Minibinder design against UPF0235 protein HUU18_09860

An isoleucine offers both its backbone and its side chain to a binder on the UPF0235 protein HUU18_09860 from Phycisphaerae. It sits in a strand, with an arginine-rich loop and helices nearby. All structures here are generated by a model, and the effects on binding are predictions drawn from those interfaces, with nothing measured.

Target sequence: MGDKSGESRGDTRPGGCRIALRVVPGSRRDSIVGWLGERLKVKIAAPPQDGRANQGVIRLLARALGVSEKSVTIINGEHMPEKVVEIAGVDPAWARQRLEGEMSRG

Starting binder, 79 residues: SVTIMLLLKDGIFYLKLVNDKSGKAFRLKQPAKNWKKDWKKFKKKIIKEMKKNGFKLSKKEIESIVEDVKEVMDILANN

This is the structural model for those sequences.
């Protein structure tokens, strides 16, 4: 939660990078398909029920970005295929650059 | 099982495959231009890398993974 070191909050807060997703649950295996426009398409092996697909999304993104699962939160679309996740503690434009870096390491 | 990760950037497919049990992974790149023409060669590279990196998969599992990689490349290329 935000800090209290002054007047209104807004000078600095833990940054959040938001990633718009398109999620396909119940797939054969977990996959990052790639960027389709502004949405990252992912396939999740877990079924959609009881939050299992959402846990799969969190796990897949954490692995792909090299971050803790605790830093990944679904902030919109919890019950829909079009979701938004937030990665705590990073700049807003971070996710695409980080994913490209993690994929291209050699 | 195996996790497939794919991106397309600057005309290059970046593929990462991860063995979910062992955590072992490898990365391959493939030019996107005319990639279907080169598919057979790229498929052989994928299989070679899975074996080299100790993925220890049956023939059926290997075929399934390779077909899923092709499907993901096709989806991304047609965006």
């Amino acid at each position: 939660m935000g800090d209290k070191s002054g007047e209104s909050r807004g000078d600095t807060r833990p940054g959040g990078c938001r990633i718009a997703l398109r999620v396909v649950p119940g797939s054969r295996r977990d996959s990052i398909v790639g960027w389709l426009g502004e949405r990252l398409k992912v396939k999740i092996a877990a079924p959609p029920q009881d939050g299992r697909a959402n846990q799969g999304v969190i796990r897949l993104l954490a692995r792909a970005l090299g971050v803790s699962e605790k830093s990944v939160t679904i902030i919109n679309g919890e019950h829909m295929p079009e979701k938004v996740v937030e990665i705590a503690g990073v700049d807003p434009a971070w996710a695409r650059q980080r994913l490209e870096g993690e994929m291209s390491r050699g | 099982s195996v996790t497939i990760m794919l991106l397309l950037k600057d005309g290059i497919f970046y593929l990462k495959l991860v063995n979910d049990k062992s955590g072992k992974a490898f990365r391959l790149k493939q030019p996107a231009k005319n990639w279907k023409k080169d598919w057979k060669k790229f498929k052989k590279k994928i299989i070679k890398e899975m074996k080299k990196n100790g993925f220890k998969l049956s023939k059926k599992e290997i075929e399934s993974i390779v077909e899923d990689v092709k499907e993901v490349m096709d989806i991304l290329a047609n965006n």

The binder's first strand pairs with the target backbone at Asp30 and Ile32. Its second and third strands face the target's helices, while its second helix runs from target Arg28 and Arg29 toward target Val33. Each design makes replacements in the binder and is compared with the current lead, the best design up to that point, which is initially the starting sequence.

Valine in place of Ile4 and leucine in place of Lys9, both in the first strand, seem to hurt predicted binding. Val4 keeps the backbone hydrogen bonds to target Asp30 and Ile32 but no longer rests against target Arg29. Leu9 still touches target Glu100 but has no charge to sustain the salt bridge. Either loss could be responsible, and neither replacement is kept.

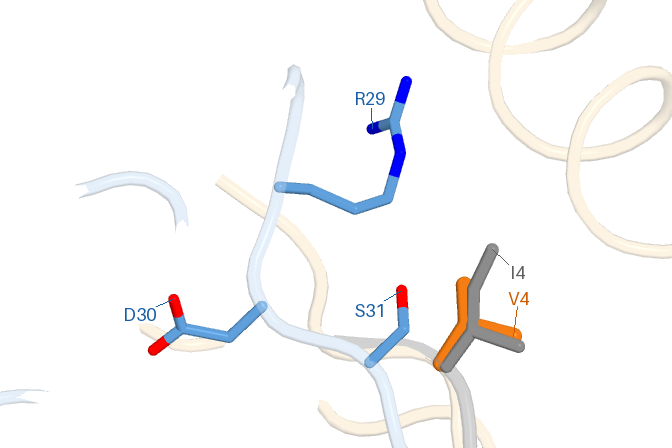
Valine in place of Ile4 near target Arg29, Asp30 and Ser31, with the old side chain gray, the new one orange and target residues blue. Dashes in these pictures mark polar contacts in a single prediction; the discussion ignores those that don't recur across predictions.

With glutamate in place of Asp68 and valine in place of Ile75, the binder shows a large loss of predicted affinity. Both lie in the second helix. Asp68 forms salt bridges with target Arg28 and Arg29, whereas the longer glutamate engages only Arg29. The smaller Val75 loses target Val33, and binder Asn79 leaves target Leu36. Keeping an acid and a hydrophobic residue is apparently insufficient when their lengths change.

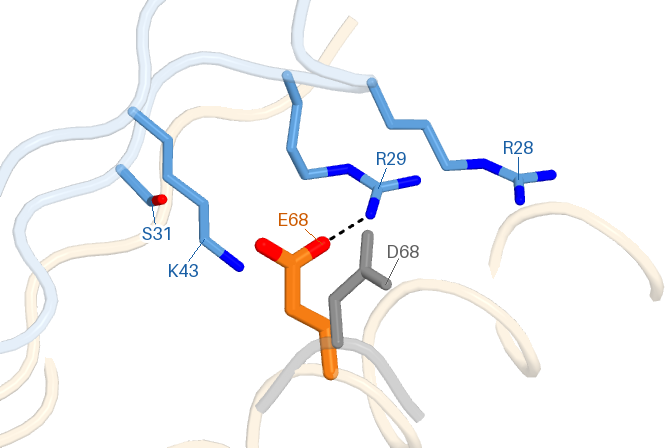
Glutamate in place of Asp68, with target Arg28, Arg29, Ser31 and Lys43.

The computed effect of aspartate in place of Met5 and tyrosine in place of Val18 is strongly unfavorable, and the model cannot place this binder with confidence. In the lead, first-strand Met5 nestles among target Ile32, Arg63, Ala64 and Met103, and second-strand Val18 touches Arg63. Burying a charge in that largely hydrophobic patch is a plausible cause, although the bulky tyrosine may also interfere.

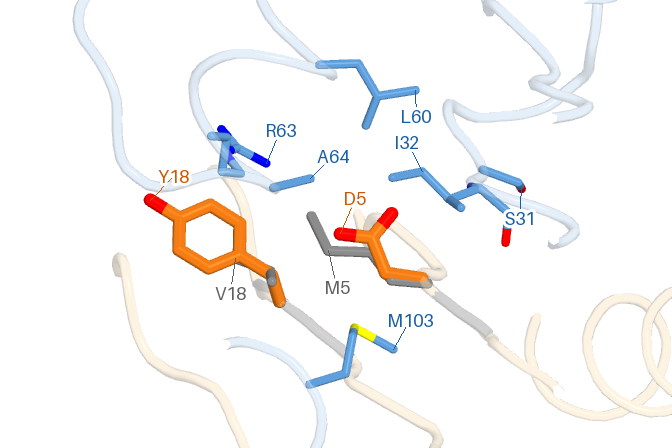
Aspartate in place of Met5 and tyrosine in place of Val18, overlaid on the earlier pose near target Ile32, Arg63, Ala64 and Met103.

Isoleucine in place of Leu6 and glutamate in place of Tyr14 are predicted to be highly detrimental, leaving no reliable arrangement of the complex. Leu6 pairs its backbone with target Ile32, and Tyr14, in the second strand, lies against target Ser104. Glutamate removes the ring and brings negative charge toward target Glu100 and Glu102, which may be costly, but its effect cannot be separated from the isoleucine's.

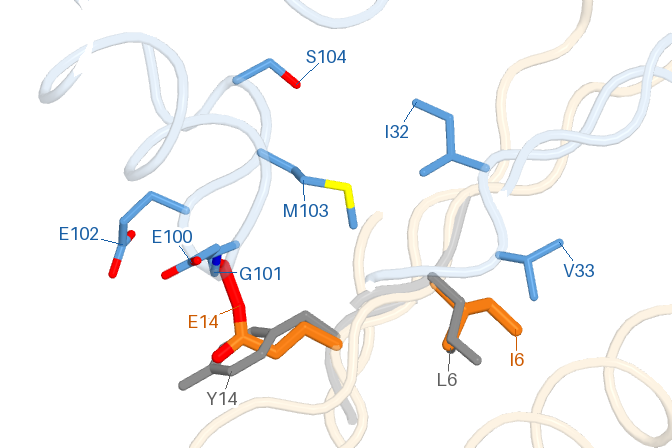
Isoleucine in place of Leu6 and glutamate in place of Tyr14, near target Ile32, Val33, Glu100 and Ser104.

For aspartate in place of Asn19, phenylalanine in place of Val72 and leucine in place of Ile75, the prediction is better binding. In the second helix, Val72 and Ile75 both touch only target Val33. Phe72 extends across target Ser31, Val33 and Lys43, while Leu75 moves to target Leu36 and Lys41. This wider coverage may outweigh the loss of binder Glu71's salt bridge to Lys43 and binder Ser64's hydrogen bond to target Arg28. Position 19, in the second strand, has no stable target contact either way. All three replacements enter the current lead, with their individual shares unknown.

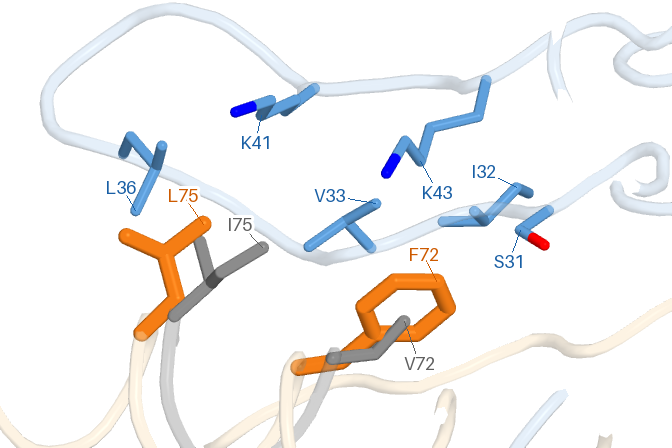
Phenylalanine in place of Val72 and leucine in place of Ile75, with target Ser31, Val33, Leu36, Lys41 and Lys43.

Glycine in place of Leu15 and asparagine in place of Asp20 seem to help predicted binding. Position 15, in the second strand, only grazes target Met103 before and after. In the following loop, neutral Asn20 gives up the salt bridge to target Arg63. Binder Thr3 also loses its hydrogen bond to Arg63, and binder Lys16 draws back from Met103. These losses do not explain the gain. Both replacements are carried forward in the current lead.

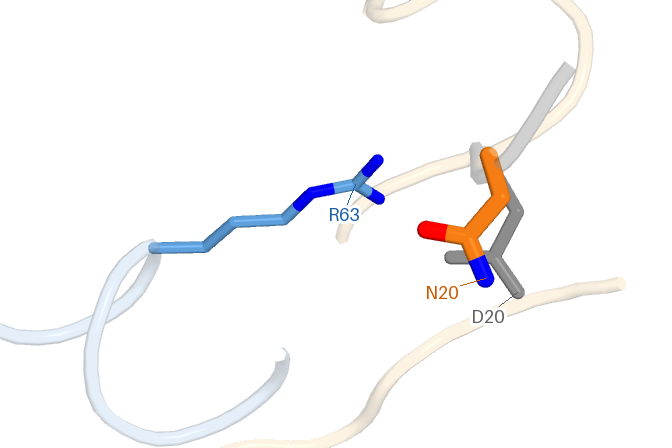
Asparagine in place of Asp20 beside target Arg63.

Compared with the current lead, a binder with tyrosine in place of Lys9, tryptophan in place of Leu76 and serine in place of Asn79 has much lower predicted affinity. Tyr9 still touches target Glu100. At the end of the second helix, Trp76 keeps target Val33 and Gly34, reaches Trp35 and Leu36, and hydrogen-bonds to the Val33 backbone. Ser79, in the tail, loses Leu36. The large ring's added contacts evidently do not offset whatever this combination costs.

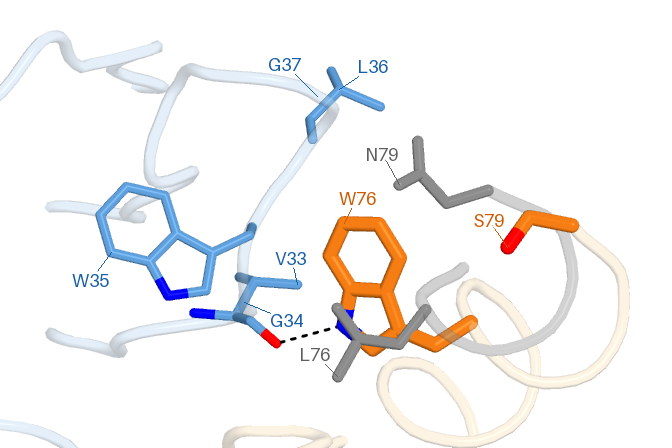
Tryptophan in place of Leu76 and serine in place of Asn79, along target Val33 to Gly37.

Isoleucine in place of Val2, valine in place of Ile4 and serine in place of Asp68 have a strongly unfavorable computed effect, with no dependable docking. Val2, at the start of the first strand, is peripheral. In the lead, Ile4 rests on target Arg29 and Asp68 pairs with both Arg28 and Arg29, so shortening one and neutralizing the other may loosen the hold on this loop from two sides.

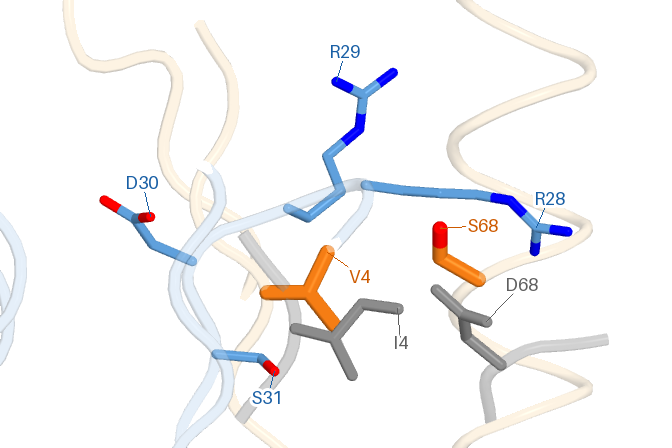
Valine in place of Ile4 and serine in place of Asp68, near target Arg28, Arg29 and Asp30.

Tyrosine in place of Leu6 and methionine in place of Arg27 are expected to be very detrimental to binding, and the binder's position becomes uncertain. From the third strand, binder Arg27 hydrogen-bonds to the backbone of target Glu102 and Arg105. Methionine has similar length but cannot donate those bonds. Tyrosine may separately crowd the strand pairing at target Ile32.

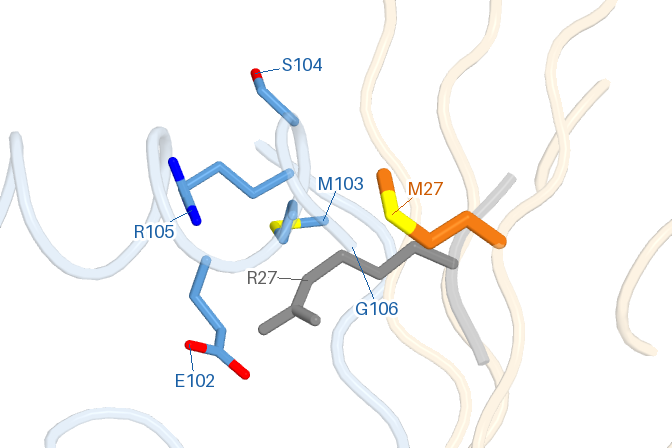
Methionine in place of Arg27, beside target Glu102 to Gly106.

With glutamine in place of Ser64 and isoleucine in place of Asn79, the modelled verdict is far worse, and no convincing complex emerges. Ser64, in the second helix, lies against target Arg28 and hydrogen-bonds to Arg29, where a longer side chain might fit poorly. Asn79 touches target Leu36, which would seem to suit isoleucine, so the old contacts offer little explanation there.

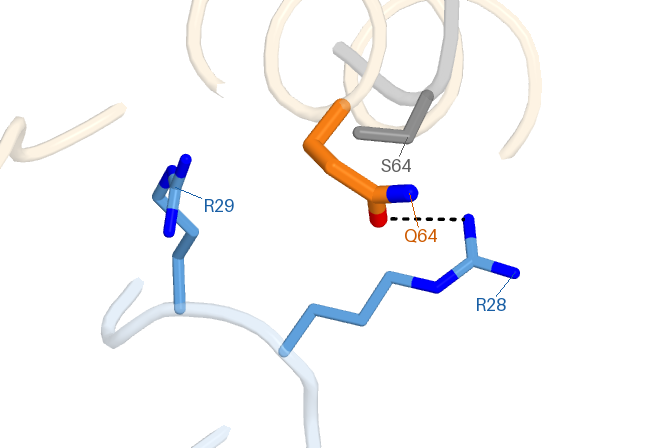
Glutamine in place of Ser64, with target Arg28 and Arg29.

Alanine in place of Val2, lysine in place of Leu6 and serine in place of Gly15 seem to hurt predicted binding severely, with no trustworthy placement. Val2 and Gly15 hardly meet the target, whereas Leu6 belongs to the paired strand. Isoleucine, tyrosine and lysine at position 6 all accompany large losses. Leucine may therefore help hold that strand in shape, though it is never replaced alone.

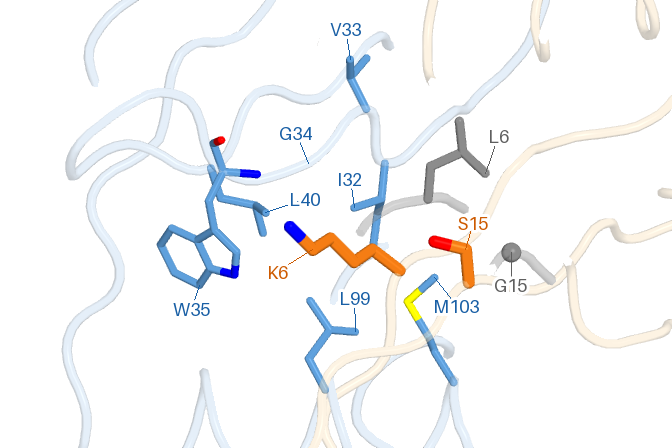
Lysine in place of Leu6 and serine in place of Gly15, overlaid on the earlier pose near target Ile32, Val33 and Met103.

The binder carrying glycine in place of Leu7 and methionine in place of Lys9 shows a steep drop in predicted affinity. Leu7 reaches from the first strand to target Leu99, Glu100 and Met103, and glycine leaves only a faint touch on Met103. Met9 retains contact with Glu100. Binder Lys16 and Arg27 gain salt bridges to target Glu102, but these apparently cannot compensate, which suggests that filling the hydrophobic patch matters more.

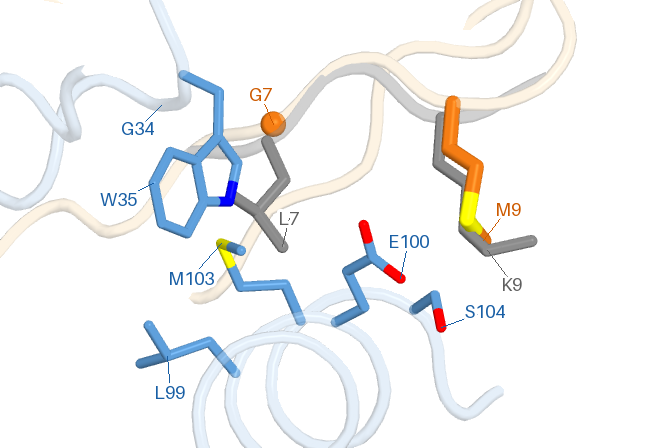
Glycine in place of Leu7 and methionine in place of Lys9, near target Leu99, Glu100 and Met103.

The modelled effect of phenylalanine in place of Arg27, glutamine in place of Ile65 and alanine in place of Asp68 is very unfavorable, and the binding geometry is unresolved. Phenylalanine cannot make arginine's hydrogen bonds to the target backbone, and alanine cannot form salt bridges with target Arg28 and Arg29. Polar anchors at both ends of the site are thus removed together. Ile65, in the second helix, only brushes Arg29.

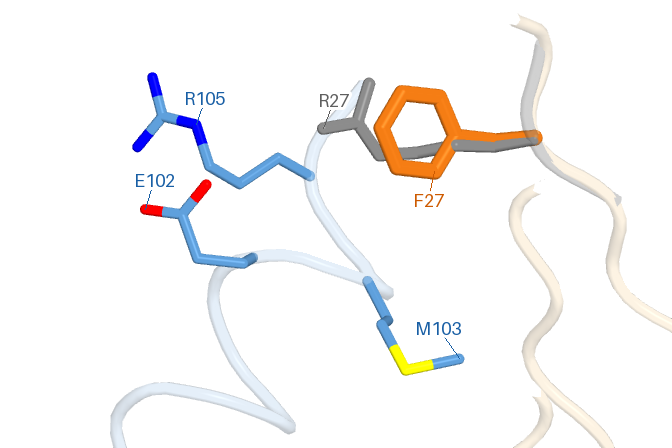
Phenylalanine in place of Arg27, overlaid on the earlier pose near target Glu102, Met103 and Arg105.

Lysine in place of Ile65 and phenylalanine in place of Leu76 are predicted to be strongly detrimental, with no secure fit to the target. Lysine puts positive charge near target Arg29 and may also disturb the binder's own packing. Leu76 lies on target Val33 and Gly34. Phenylalanine, like tryptophan earlier, could be too bulky there, though neither ring is tested in isolation.

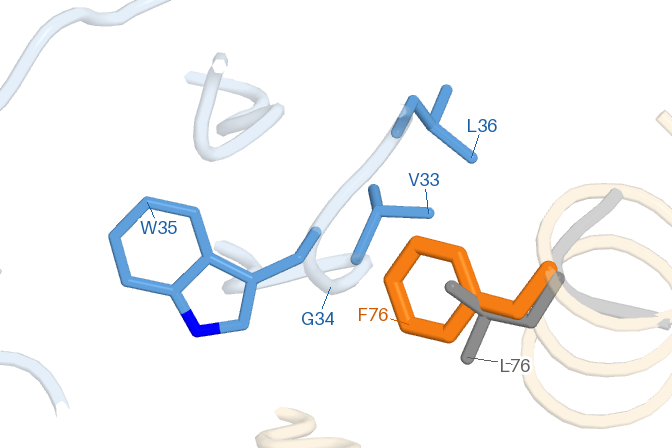
Phenylalanine in place of Leu76, overlaid on the earlier pose along target Val33 to Leu36.

Tyrosine in place of Lys16 and tyrosine in place of Arg27 receive a much worse prediction, and the model settles on no clear complex. Lys16, in the second strand, only skims target Met103. Arg27 is the more suggestive position, since methionine, phenylalanine and tyrosine all lack its guanidinium group, which is well suited to backbone oxygens near the end of a target helix.

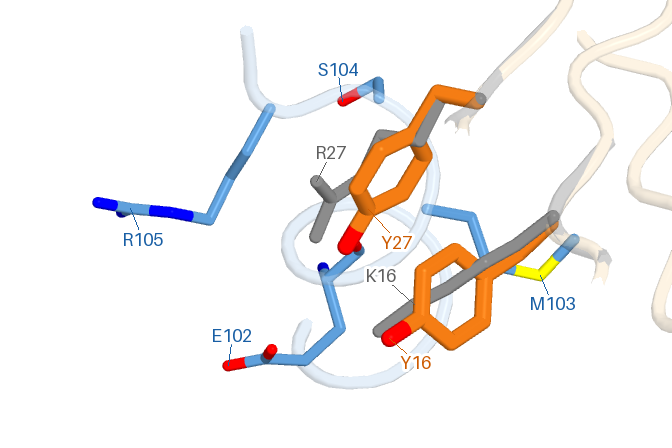
Tyrosines in place of Lys16 and Arg27, overlaid on the earlier pose near target Glu102 to Arg105.

Lysine in place of Asp38, glycine in place of Ser64 and glutamate in place of Asp68 seem to hurt predicted binding greatly. Position 38, in the first helix, has no lasting target contact. Gly64 loses the hydrogen bond to target Arg29 and most contact with Arg28, and glycine also tends to destabilize helices. Glu68 again pairs only with Arg29, and binder Glu67 loses its salt bridge to Arg28, leaving that arginine largely unattended.

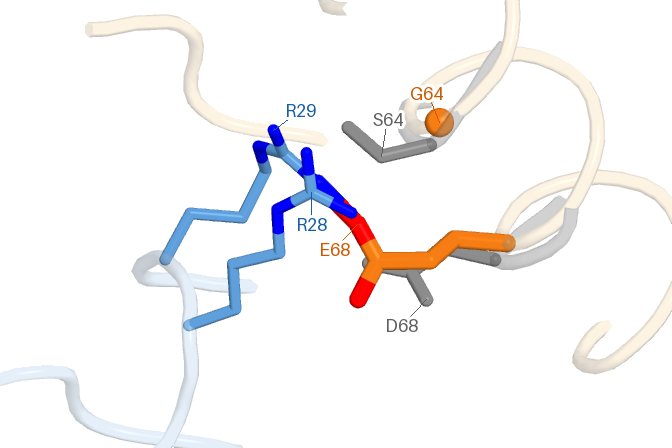
Glycine in place of Ser64 and glutamate in place of Asp68, with target Arg28 and Arg29.

With alanine in place of Ser64 and glutamine in place of Asn79, the binder shows a loss of predicted affinity against the current lead. Ala64 still touches target Arg28 but lacks the hydroxyl for hydrogen bonding to Arg29. Gln79 keeps target Leu36 and adds a hydrogen bond to the target's Trp35 backbone. The missing hydroxyl is a plausible cause, consistent with the glycine and glutamine designs at position 64.

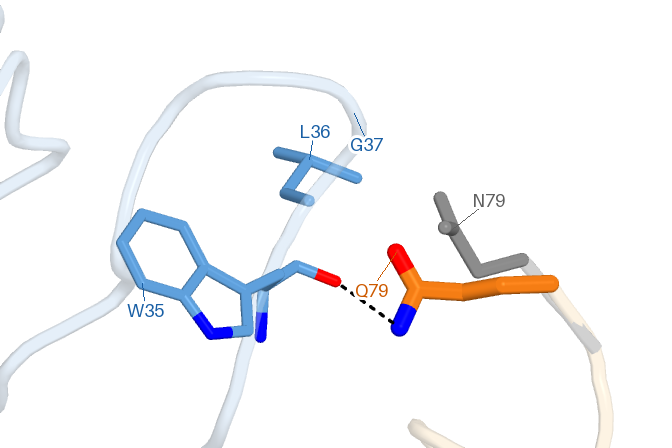
Glutamine in place of Asn79, with target Trp35, Leu36 and Gly37.

Tyrosine in place of Ile4 and leucine in place of Glu71 have a highly unfavorable computed effect, leaving the binder's placement in doubt. Ile4 combines strand pairing with side-chain contact to target Arg29, and a large ring may not fit there. Glu71, in the second helix, is only marginally in contact with target Lys43, although removing its charge could still contribute.

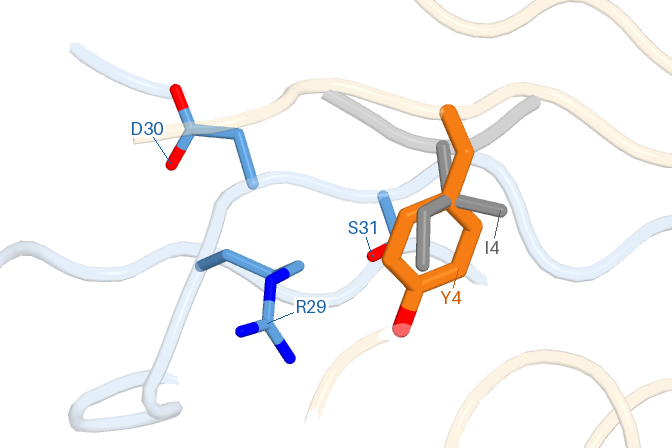
Tyrosine in place of Ile4, overlaid on the earlier pose near target Arg29, Asp30 and Ser31.

Isoleucine in place of Met5 and glutamine in place of Gly15 are predicted to be about neutral for binding. Ile5 covers the same target residues as methionine, namely Ile32, Ala64 and Met103, and Gln15 remains at the fringe of Met103. Set beside the aspartate design, this suggests that position 5 needs hydrophobic bulk more than methionine itself. The current lead is retained.

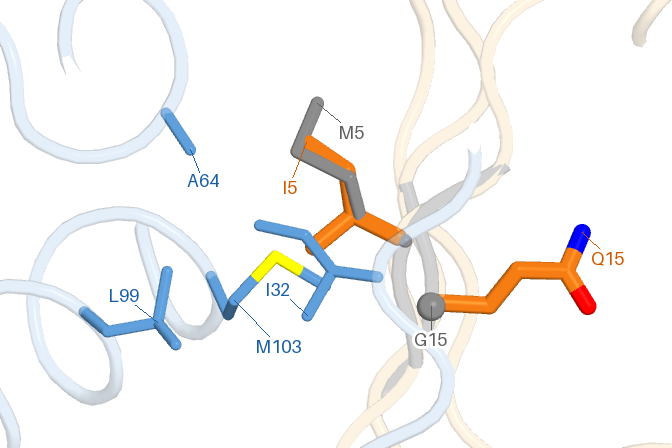
Isoleucine in place of Met5 and glutamine in place of Gly15, near target Ile32, Ala64, Leu99 and Met103.

The best design overall carries Gly15, Asp19, Asn20, Phe72 and Leu75. Its interface is modelled with confidence, and its predicted binding is far better than that of the starting binder.

Final binder: SVTIMLLLKDGIFYGKLVDNKSGKAFRLKQPAKNWKKDWKKFKKKIIKEMKKNGFKLSKKEIESIVEDVKEFMDLLANN

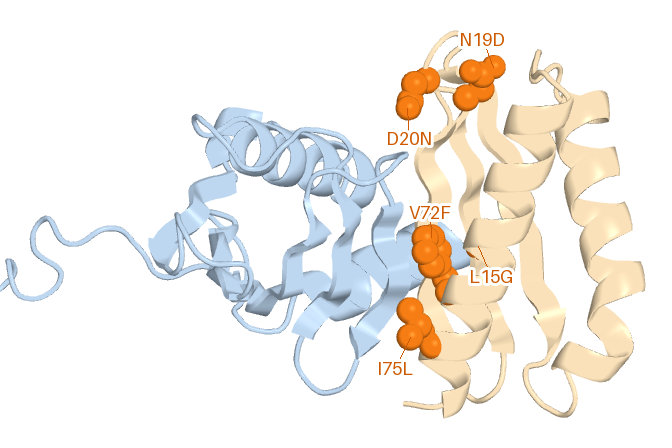
The final complex, with the target pale blue, the binder pale orange and side chains that differ from the start as orange spheres.

The predictions favor a binder strand that pairs with target Asp30 and Ile32 through Ile4 and Leu6. They also favor hydrophobic side chains at binder positions 5 and 7, covering target Ile32, Ala64, Leu99 and Met103, with methionine or isoleucine serving at 5. Binder Lys9 and Tyr14 border this patch, and Arg27 supplies hydrogen bonds to the backbone of target Glu102 and Arg105.

At target Arg28 and Arg29, the favored partners are a small hydroxyl at binder position 64 and a short acid at 68, supported by Glu67. Along target Val33 to Leu36, the predictions favor phenylalanine at 72 together with leucine at 75, although Leu75's own contacts do not persist in the final model, followed by Leu76 and Asn79. A salt bridge to target Arg63 appears dispensable.

The predictions argue against charge at binder position 5, glycine at 7, rings at 4 or 76, and replacing Leu6, Arg27, Ser64 or Asp68. Since every design combines replacements, each of these preferences is an inference.